User: The target is a cytoplasmic protein from a Planctomycetota bacterium: MSGRGLSEACPVQPIGGSPIIEYPTDWSYTLLGWDEAEIRAAVGEIIPTTEHTLCFSHRSKRGTYCSLELVIEVVTEEERLDLYTRLGEHEAIRMVL

The starting binder is a nanobody: EVQLVESGGGLVQPGGSLRLSCAASGVTFRTSNMGWFRQAPGKGREFVATHQPFYYSSRTNYADSVKGRFTISRDNAGNSVYLQMNSLRAEDTAVYYCLFVDPYRASGGGPAKYWGQGTQVTVSS

Predicted complex (target, then binder):
């Protein structure tokens, strides 16, 4: 609870799919990890200058992991896929959804 | 067109072993993140294990409660992910779901996520 007073619940995202992605577009990554502060530090390392939103989304009932939602504008498919990979490779992030 | 089929659940005594399988079709399997989650009666869905492929390597992660007992593995030729569960305990009783994340597909403004129907694991004396 303490230390997370600045995190707000993420907005509910509509469920839907598109076969064609038109760029630029906002893109969402769900980041699972053990420690919110470490996840936030990881995002700061990976995208230090790019505007984004990063909000607390969920903590498991057993408290063993938490998730944050990263929303960022991506300009190309290559950038989108590269970011997915870089987030997943960071030690603070256990899984990217 | 994307299908995930879990199998391998069942009833087992404490200390026993089970191997869960998740066969995937209609997907770009080799580059996708795969995982196992579980849900006990009256509880929320809980992370168990993941296998994330990278160009030259892969990374696995486990919940602390299953480390040393469970092993995730991937068979790219058979489009399958497995969960070897050893030294099972009553606390492991749950429906186990596989999760497949396809970064090449979009759903709801992010990577497409697919869940299997689940397979029941019951650990009981």
């Amino acid at each position: 609870m303490s230390g997370r007073g600045l995190s707000e619940a993420c907005p509910v995202q509509p469920i839907g799919g598109s076969p064609i992605i038109e760029y630029p577009t906002d893109w969402s990554y769900t980041l699972l990890g053990w420690d919110e502060a470490e996840i936030r530090a990881a995002v700061g390392e990976i995208i230090p200058t790019t505007e984004h939103t990063l909000c607390f989304s969920h903590r498991s009932k057993r408290g063993t992991y938490c998730s944050l939602e990263l929303v960022i504008e991506v300009v190309t498919e290559e950038e989108r896929l590269d970011l997915y990979t870089r987030l997943g490779e960071h030690e603070a992030i256990r899984m990217v959804l | 067109e994307v299908q995930l089929v879990e199998s391998g659940g069942g009833l087992v005594q404490p200390g026993g072993s089970l191997r869960l399988s998740c066969a995937a079709s209609g997907v770009t399997f080799r580059t996708s993140n795969m995982g196992w989650f579980r849900q006990a009666p009256g509880k929320g869905r809980e992370f168990v294990a993941t296998h994330q492929p990278f160009y030259y390597s892969s990374r696995t992660n486990y919940a602390d409660s299953v480390k040393g007992r469970f092993t995730i593995s991937r068979d790219n030729a058979g489009n399958s992910v497995y969960l070897q569960m050893n030294s099972l305990r009553a606390e492991d009783t749950a429906v186990y779901y596989c999760l497949f994340v396809d970064p090449y597909r979009a759903s709801g403004g992010g990577p497409a996520k697919y869940w299997g129907q689940g397979t029941q694991v019951t650990v009981s004396s």

How does it sit on the target?

Expert: All structures and binding effects here are predictions, and none of these binders has been made or tested. Numbering runs sequentially along each chain, without an antibody scheme.

The binder's CDR3 loop spans target strand residues W27, S28 and L97 and the helix carrying Y84. CDR2 meets that helix around T85 and E89, while CDR1 reaches the target strand at M95 and V96. The framework also takes part, with F37 against target L32 and M95, and F47 against target W34 and Y65. Each round is compared with the parent, the best design so far.

User: What do R105Y, A112L and K113P do in CDR3?

Expert: Together they rank lower. In the parent, K113 lies against target L97, R105 grazes target W27, and A112 has no stable contact. The variant cannot be placed reliably, so its contacts offer no explanation.

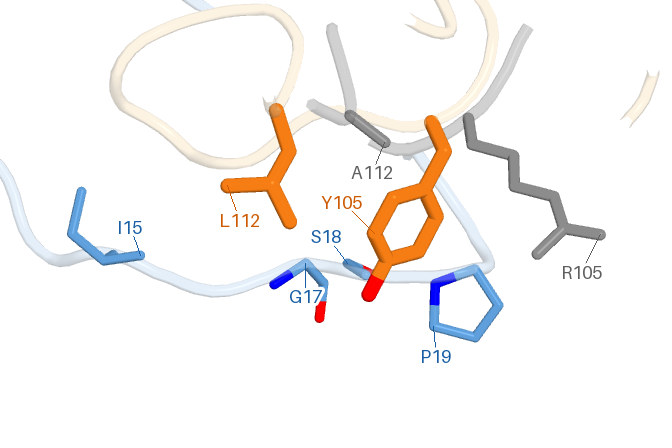
R105Y and A112L near target I15, G17, S18 and P19, with old side chains gray, new ones orange and target residues blue. These views use one predicted model apiece and draw its polar contacts as dashes; the description keeps to bonds found in a majority of the models.

User: What about F54L in CDR2, with S107T and P111L in CDR3?

Expert: This set is expected to reduce affinity. The parent rests F54 on target T85, G88 and E89, and P111 on target W27, Y84 and L97, while S107 skims target G16 and G17. Leucines may fit those surfaces less well, but the new pose is uncertain and no mutation is isolated.

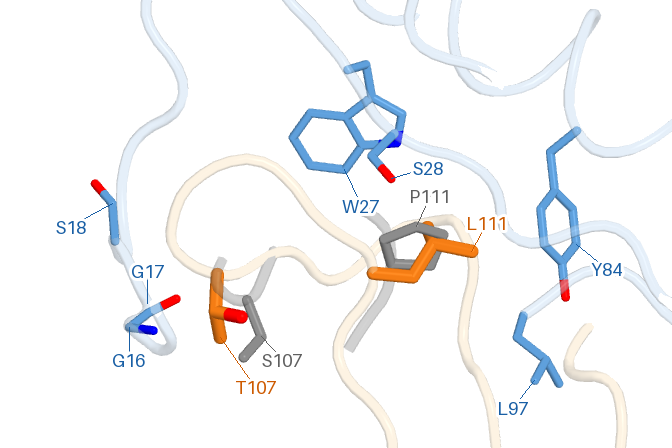
P111L and S107T laid onto the parent's pose, near target G16, G17, W27, Y84 and L97.

User: And N33D in CDR1?

Expert: It ranks higher and becomes the parent. N33 touches target M95 and hydrogen-bonds to the V96 backbone, whereas D33 lies against target Y84 and hydrogen-bonds to it. A carboxylate is a good acceptor for a tyrosine hydroxyl, which may explain the gain. Elsewhere, binder F47 picks up target R94, and binder Y56 replaces F54 against target E89.

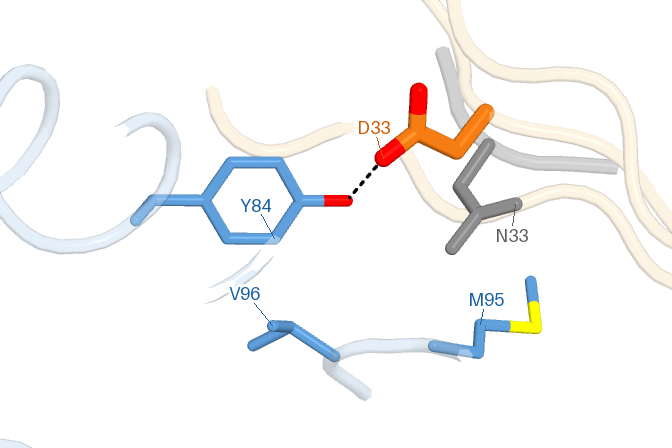
N33D with target Y84, M95 and V96.

User: How does Y56K in CDR2 fare?

Expert: It ranks about level, so the parent keeps Y56. The tyrosine rests on target T85 and E89, while lysine only brushes E89 and forms no salt bridge despite the opposite charge. Binder F54 gains contact with target Y84, and binder R45 loses its backbone bond to target Y65.

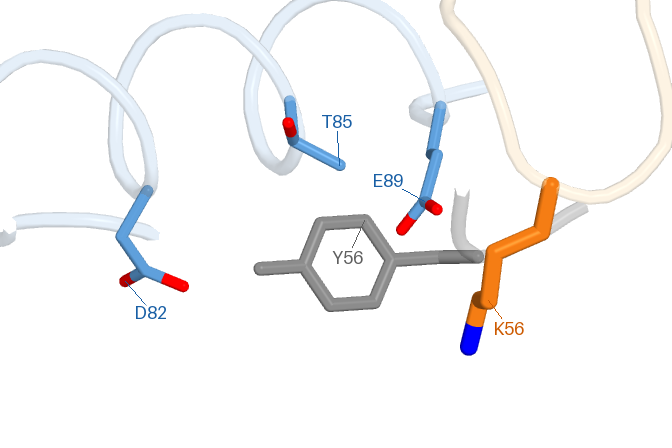
Y56K with target D82, T85 and E89.

User: What happens with K113E in CDR3?

Expert: Reduced affinity is expected. Lysine lies against target L97, but glutamate hardly reaches it, and binder F47 loses target R94. Lysine's longer hydrocarbon stretch probably suits the leucine better, though the charge reversal could also matter.

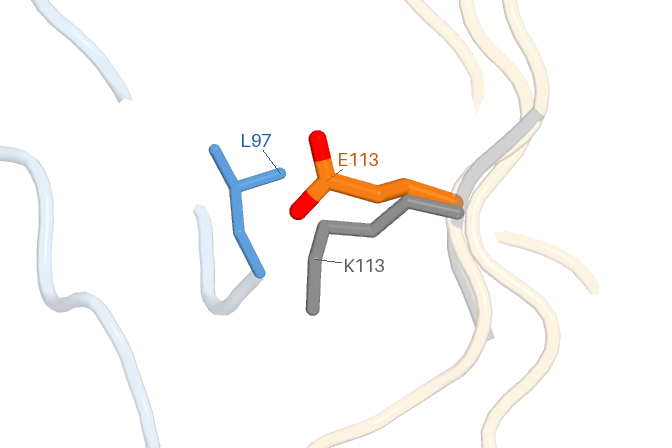
K113E beside target L97, with the parent laid onto the new pose.

User: And P103M, in the same loop?

Expert: The variant ranks lower. Both residues make a backbone hydrogen bond to target R80 and lean on target Y84, so the local contacts do not explain it. Proline's ring may help hold the loop in shape. Farther away, binder Y56 loses target E89.

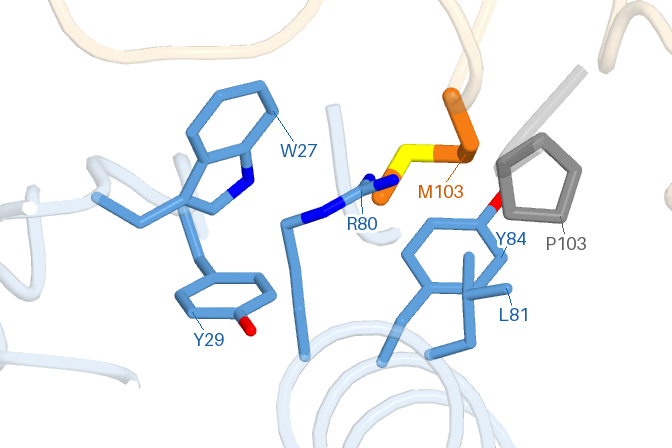
P103M with target W27, R80, L81 and Y84.

User: What comes of Y55R and R59Y in CDR2, plus G109N in CDR3?

Expert: They are expected to enhance affinity, and all three carry forward. Where Y55 only grazes target T85, R55 hydrogen-bonds to the target backbone at G88 and I93, plausibly because arginine suits carbonyls near a helix end. Y59 gives up R59's bond to the target E89 backbone. N109 keeps the backbone pairing with target S28 and adds packing against W27. The pose also shifts, and no single mutation can take the credit.

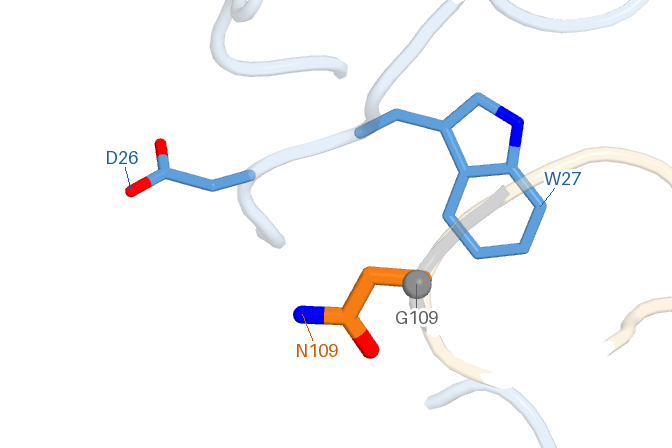
G109N with target D26 and W27.

User: How does P103N compare with that parent?

Expert: It ranks lower. Asparagine keeps proline's contacts with target R80 and Y84 and adds a hydrogen bond to Y84, with further contacts appearing elsewhere. However, binder V101 and P111 both come off Y84. As with methionine, losing proline's rigidity may be the cost, and extra hydrogen bonds do not make up for it.

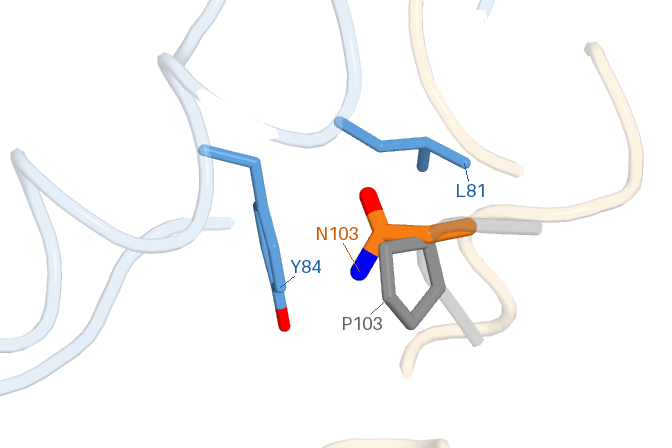
P103N with target L81 and Y84.

User: What does G110L in CDR3 do?

Expert: It is expected to reduce affinity. Glycine skims target W27 and S28, while leucine presses on S28 and the pose moves. Despite new contacts, including a salt bridge from binder D64 to target R94, binder R55 loses its bonds to the target backbone and binder K113 leaves target L97. Leucine may be too bulky for the parent's arrangement.

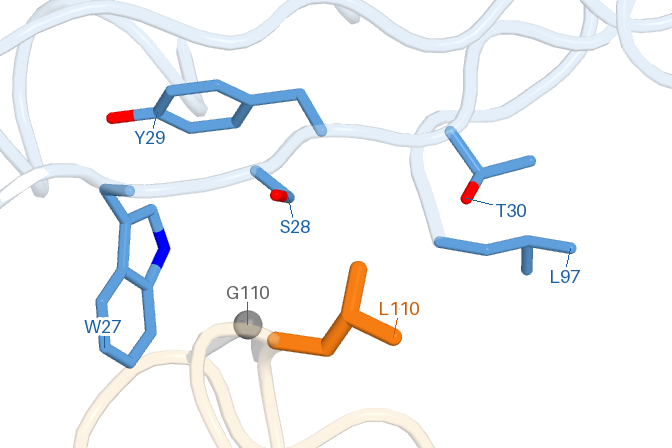
G110L with target W27, S28, T30 and L97.

User: And T50L and F54I in CDR2, with V101P in CDR3?

Expert: That combination ranks far lower. In the parent, T50 meets target M95, V101 meets target Y84 and L97, and F54 just brushes target E89. No dependable pose emerges for the variant. Proline could distort CDR3, or leucine could crowd M95, but this round cannot separate them.

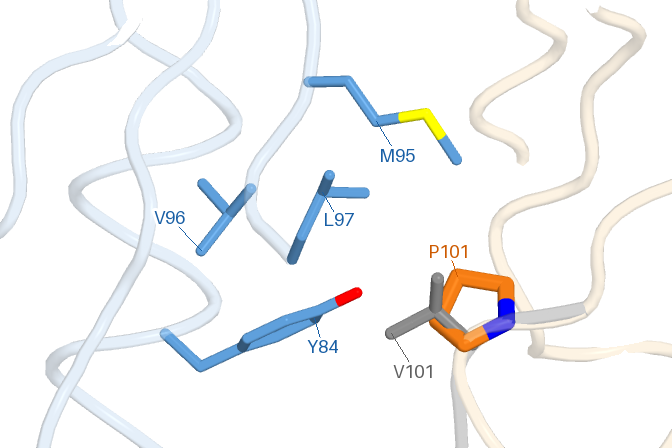
V101P laid onto the parent's pose, with target Y84, M95, V96 and L97.

User: What about G35P in CDR1?

Expert: A large reduction in affinity is expected. Proline sits against target M95, which glycine scarcely touches, but the pose shifts. Target Y84 loses its hydrogen bond with binder D33 and its packing with binder V101 and P111. Proline's constrained backbone probably disturbs the surface that receives that tyrosine.

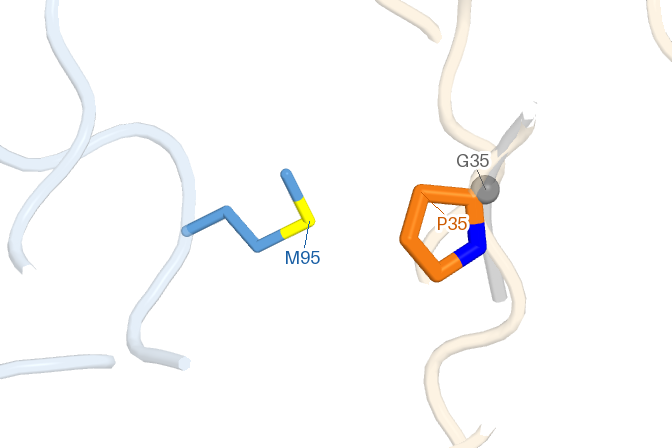
G35P beside target M95, with the parent laid onto the new pose.

User: How does G108M in CDR3 rank?

Expert: Lower than the parent. A faint contact with target W27 becomes a faint one with target G17, and binder N109 gains a hydrogen bond to target T25. These contacts do not explain the drop, though the loop may need glycine's flexibility.

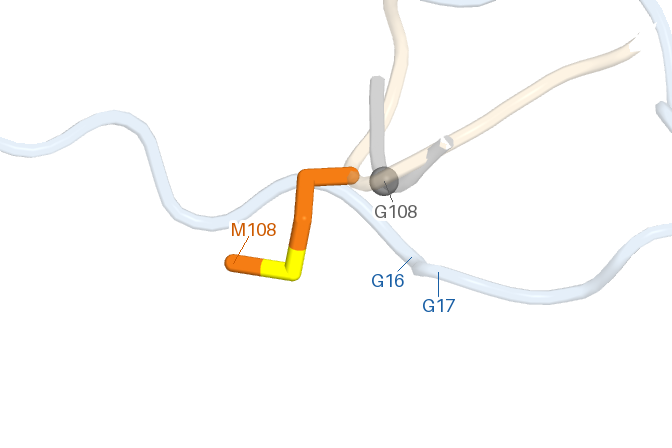
G108M with target G16 and G17.

User: What of T50L and Y56N in CDR2, with A106N and G110F in CDR3?

Expert: These are expected to reduce affinity sharply. The parent sets T50 against target M95 and A106 against target I21 and W27, while Y56 and G110 make only glancing contacts. The variant has no trustworthy pose. Larger side chains at binder positions 50, 106 and 110 may crowd the interface, but the blame cannot be assigned.

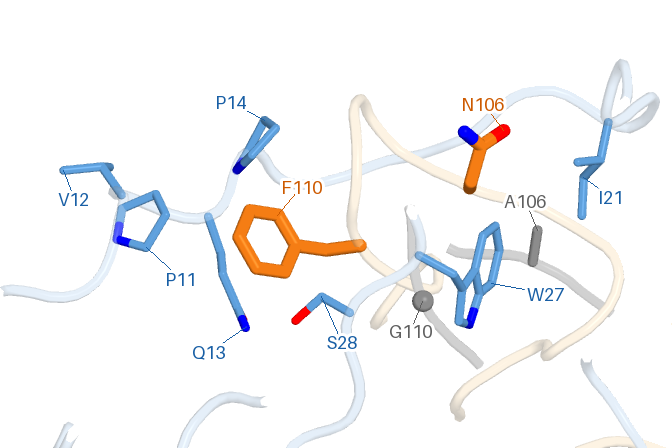
G110F and A106N with target Q13, I21, W27 and S28.

User: And D33S and G35E in CDR1, with G108D in CDR3?

Expert: The set ranks far lower. It removes the aspartate that bonds to target Y84 and puts charges where glycines skim target M95 and W27. Carboxylates beside those nonpolar groups could be costly, although the variant's placement is too uncertain to tell.

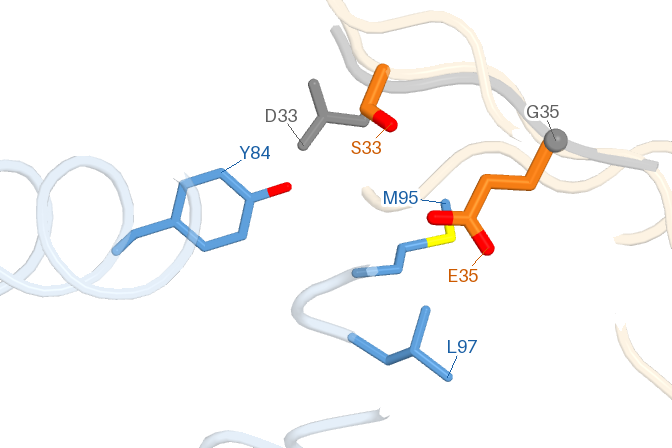
D33S and G35E laid onto the parent's pose, with target Y84, M95 and L97.

User: What does G110T do?

Expert: Predicted affinity is essentially unchanged, and the parent stays. Unlike glycine, threonine rests on target S28 and hydrogen-bonds to its backbone, and binder P111 gains target W27. The pose shifts too, which may offset those additions.

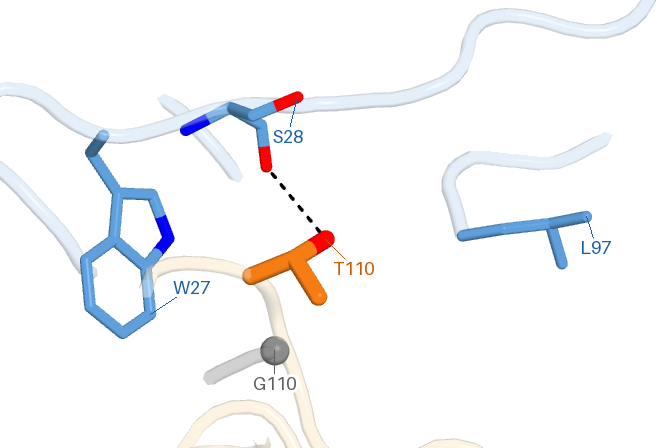
G110T with target W27, S28 and L97.

User: And G110A?

Expert: Alanine ranks higher and is carried forward. Like glycine, it only grazes target W27 and S28, but binder N109 gains a hydrogen bond to target T25 and binder P111 settles against W27. A methyl group may steady the loop without the displacement seen with leucine and threonine.

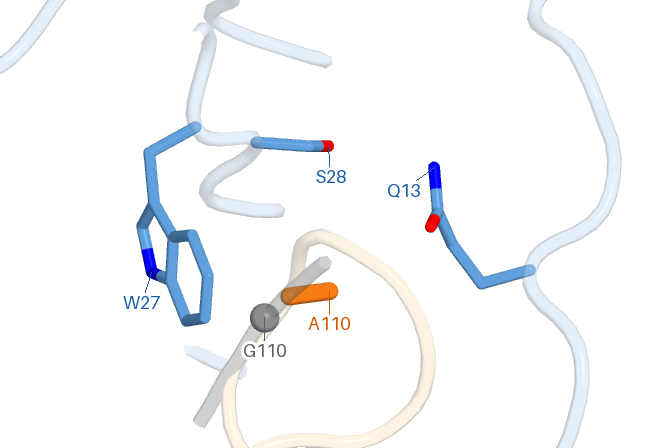
G110A with target Q13, W27 and S28.

User: How does D33Q fare?

Expert: It is expected to reduce affinity. Glutamine still hydrogen-bonds to target Y84 but no longer lies against it, reaching target M95 and the V96 backbone as the original asparagine does. Both neutral amides trail aspartate, suggesting that its charge or its fit against Y84 matters beyond the hydrogen bond alone.

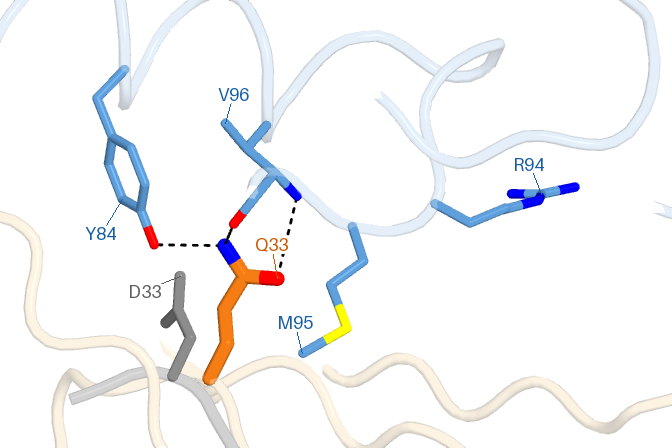
D33Q with target Y84, R94, M95 and V96.

User: What about M34A in CDR1, with Q52H, P53L and F54G in CDR2?

Expert: This variant ranks higher and becomes the parent. Q52 bonds to the backbone of target R94, whereas H52 nestles against target Y84, T85, G88 and E89 and bonds to the T85 backbone. The other mutated positions make at most light contact before and after. Binder Y59 gains target E89, while binder R55 loses its bond to target G88. Histidine's flat ring may suit the space over that helix glycine, but the gain belongs to the whole set.

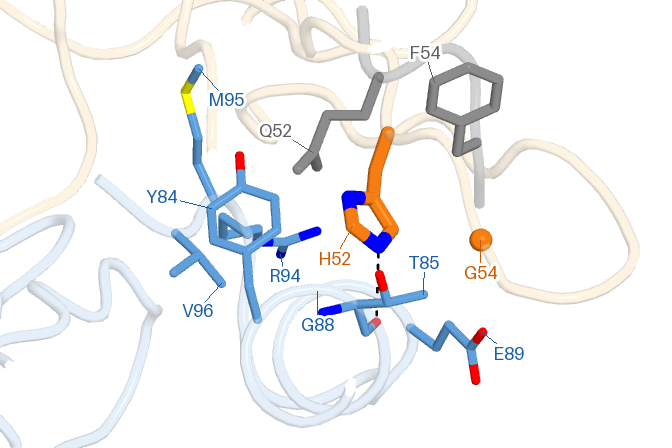
Q52H and F54G with target Y84, T85, G88, E89 and R94.

User: Which design is best overall?

Expert: The current parent, which ranks far higher than the start and has a confidently predicted interface. It carries N33D, M34A, Q52H, P53L, F54G, Y55R, R59Y, G109N and G110A: EVQLVESGGGLVQPGGSLRLSCAASGVTFRTSDAGWFRQAPGKGREFVATHHLGRYSSYTNYADSVKGRFTISRDNAGNSVYLQMNSLRAEDTAVYYCLFVDPYRASGNAPAKYWGQGTQVTVSS

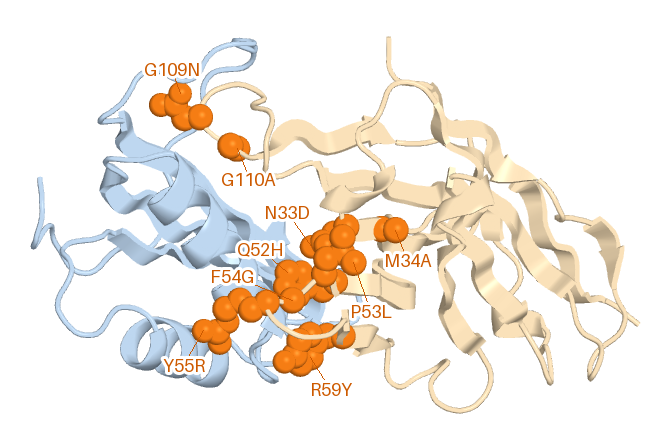
The final complex, with the target pale blue, the binder pale orange and side chains that differ from the start as orange spheres.

User: What does this target want from a binder?

Expert: The predictions favor surrounding target Y84 with a short carboxylate at binder position 33 and compact nonpolar residues at V101, P103 and P111. Target M95 and L97 take hydrophobic cover, from binder F37, T50 and L99 on the former and V101, P111 and the long K113 chain on the latter. Along the target helix, the best design places the H52 ring and a salt bridge from R55 to target E89, though both residues arrive with other mutations. Beside target W27 and S28, the models favor backbone pairing from binder position 109, glycine at 108 and alanine at 110.

They disfavor replacing binder P103, or introducing proline at 35, glutamate at 113 or bulk at 108 and 110. Added contacts are not expected to help when they cost the packing around target Y84.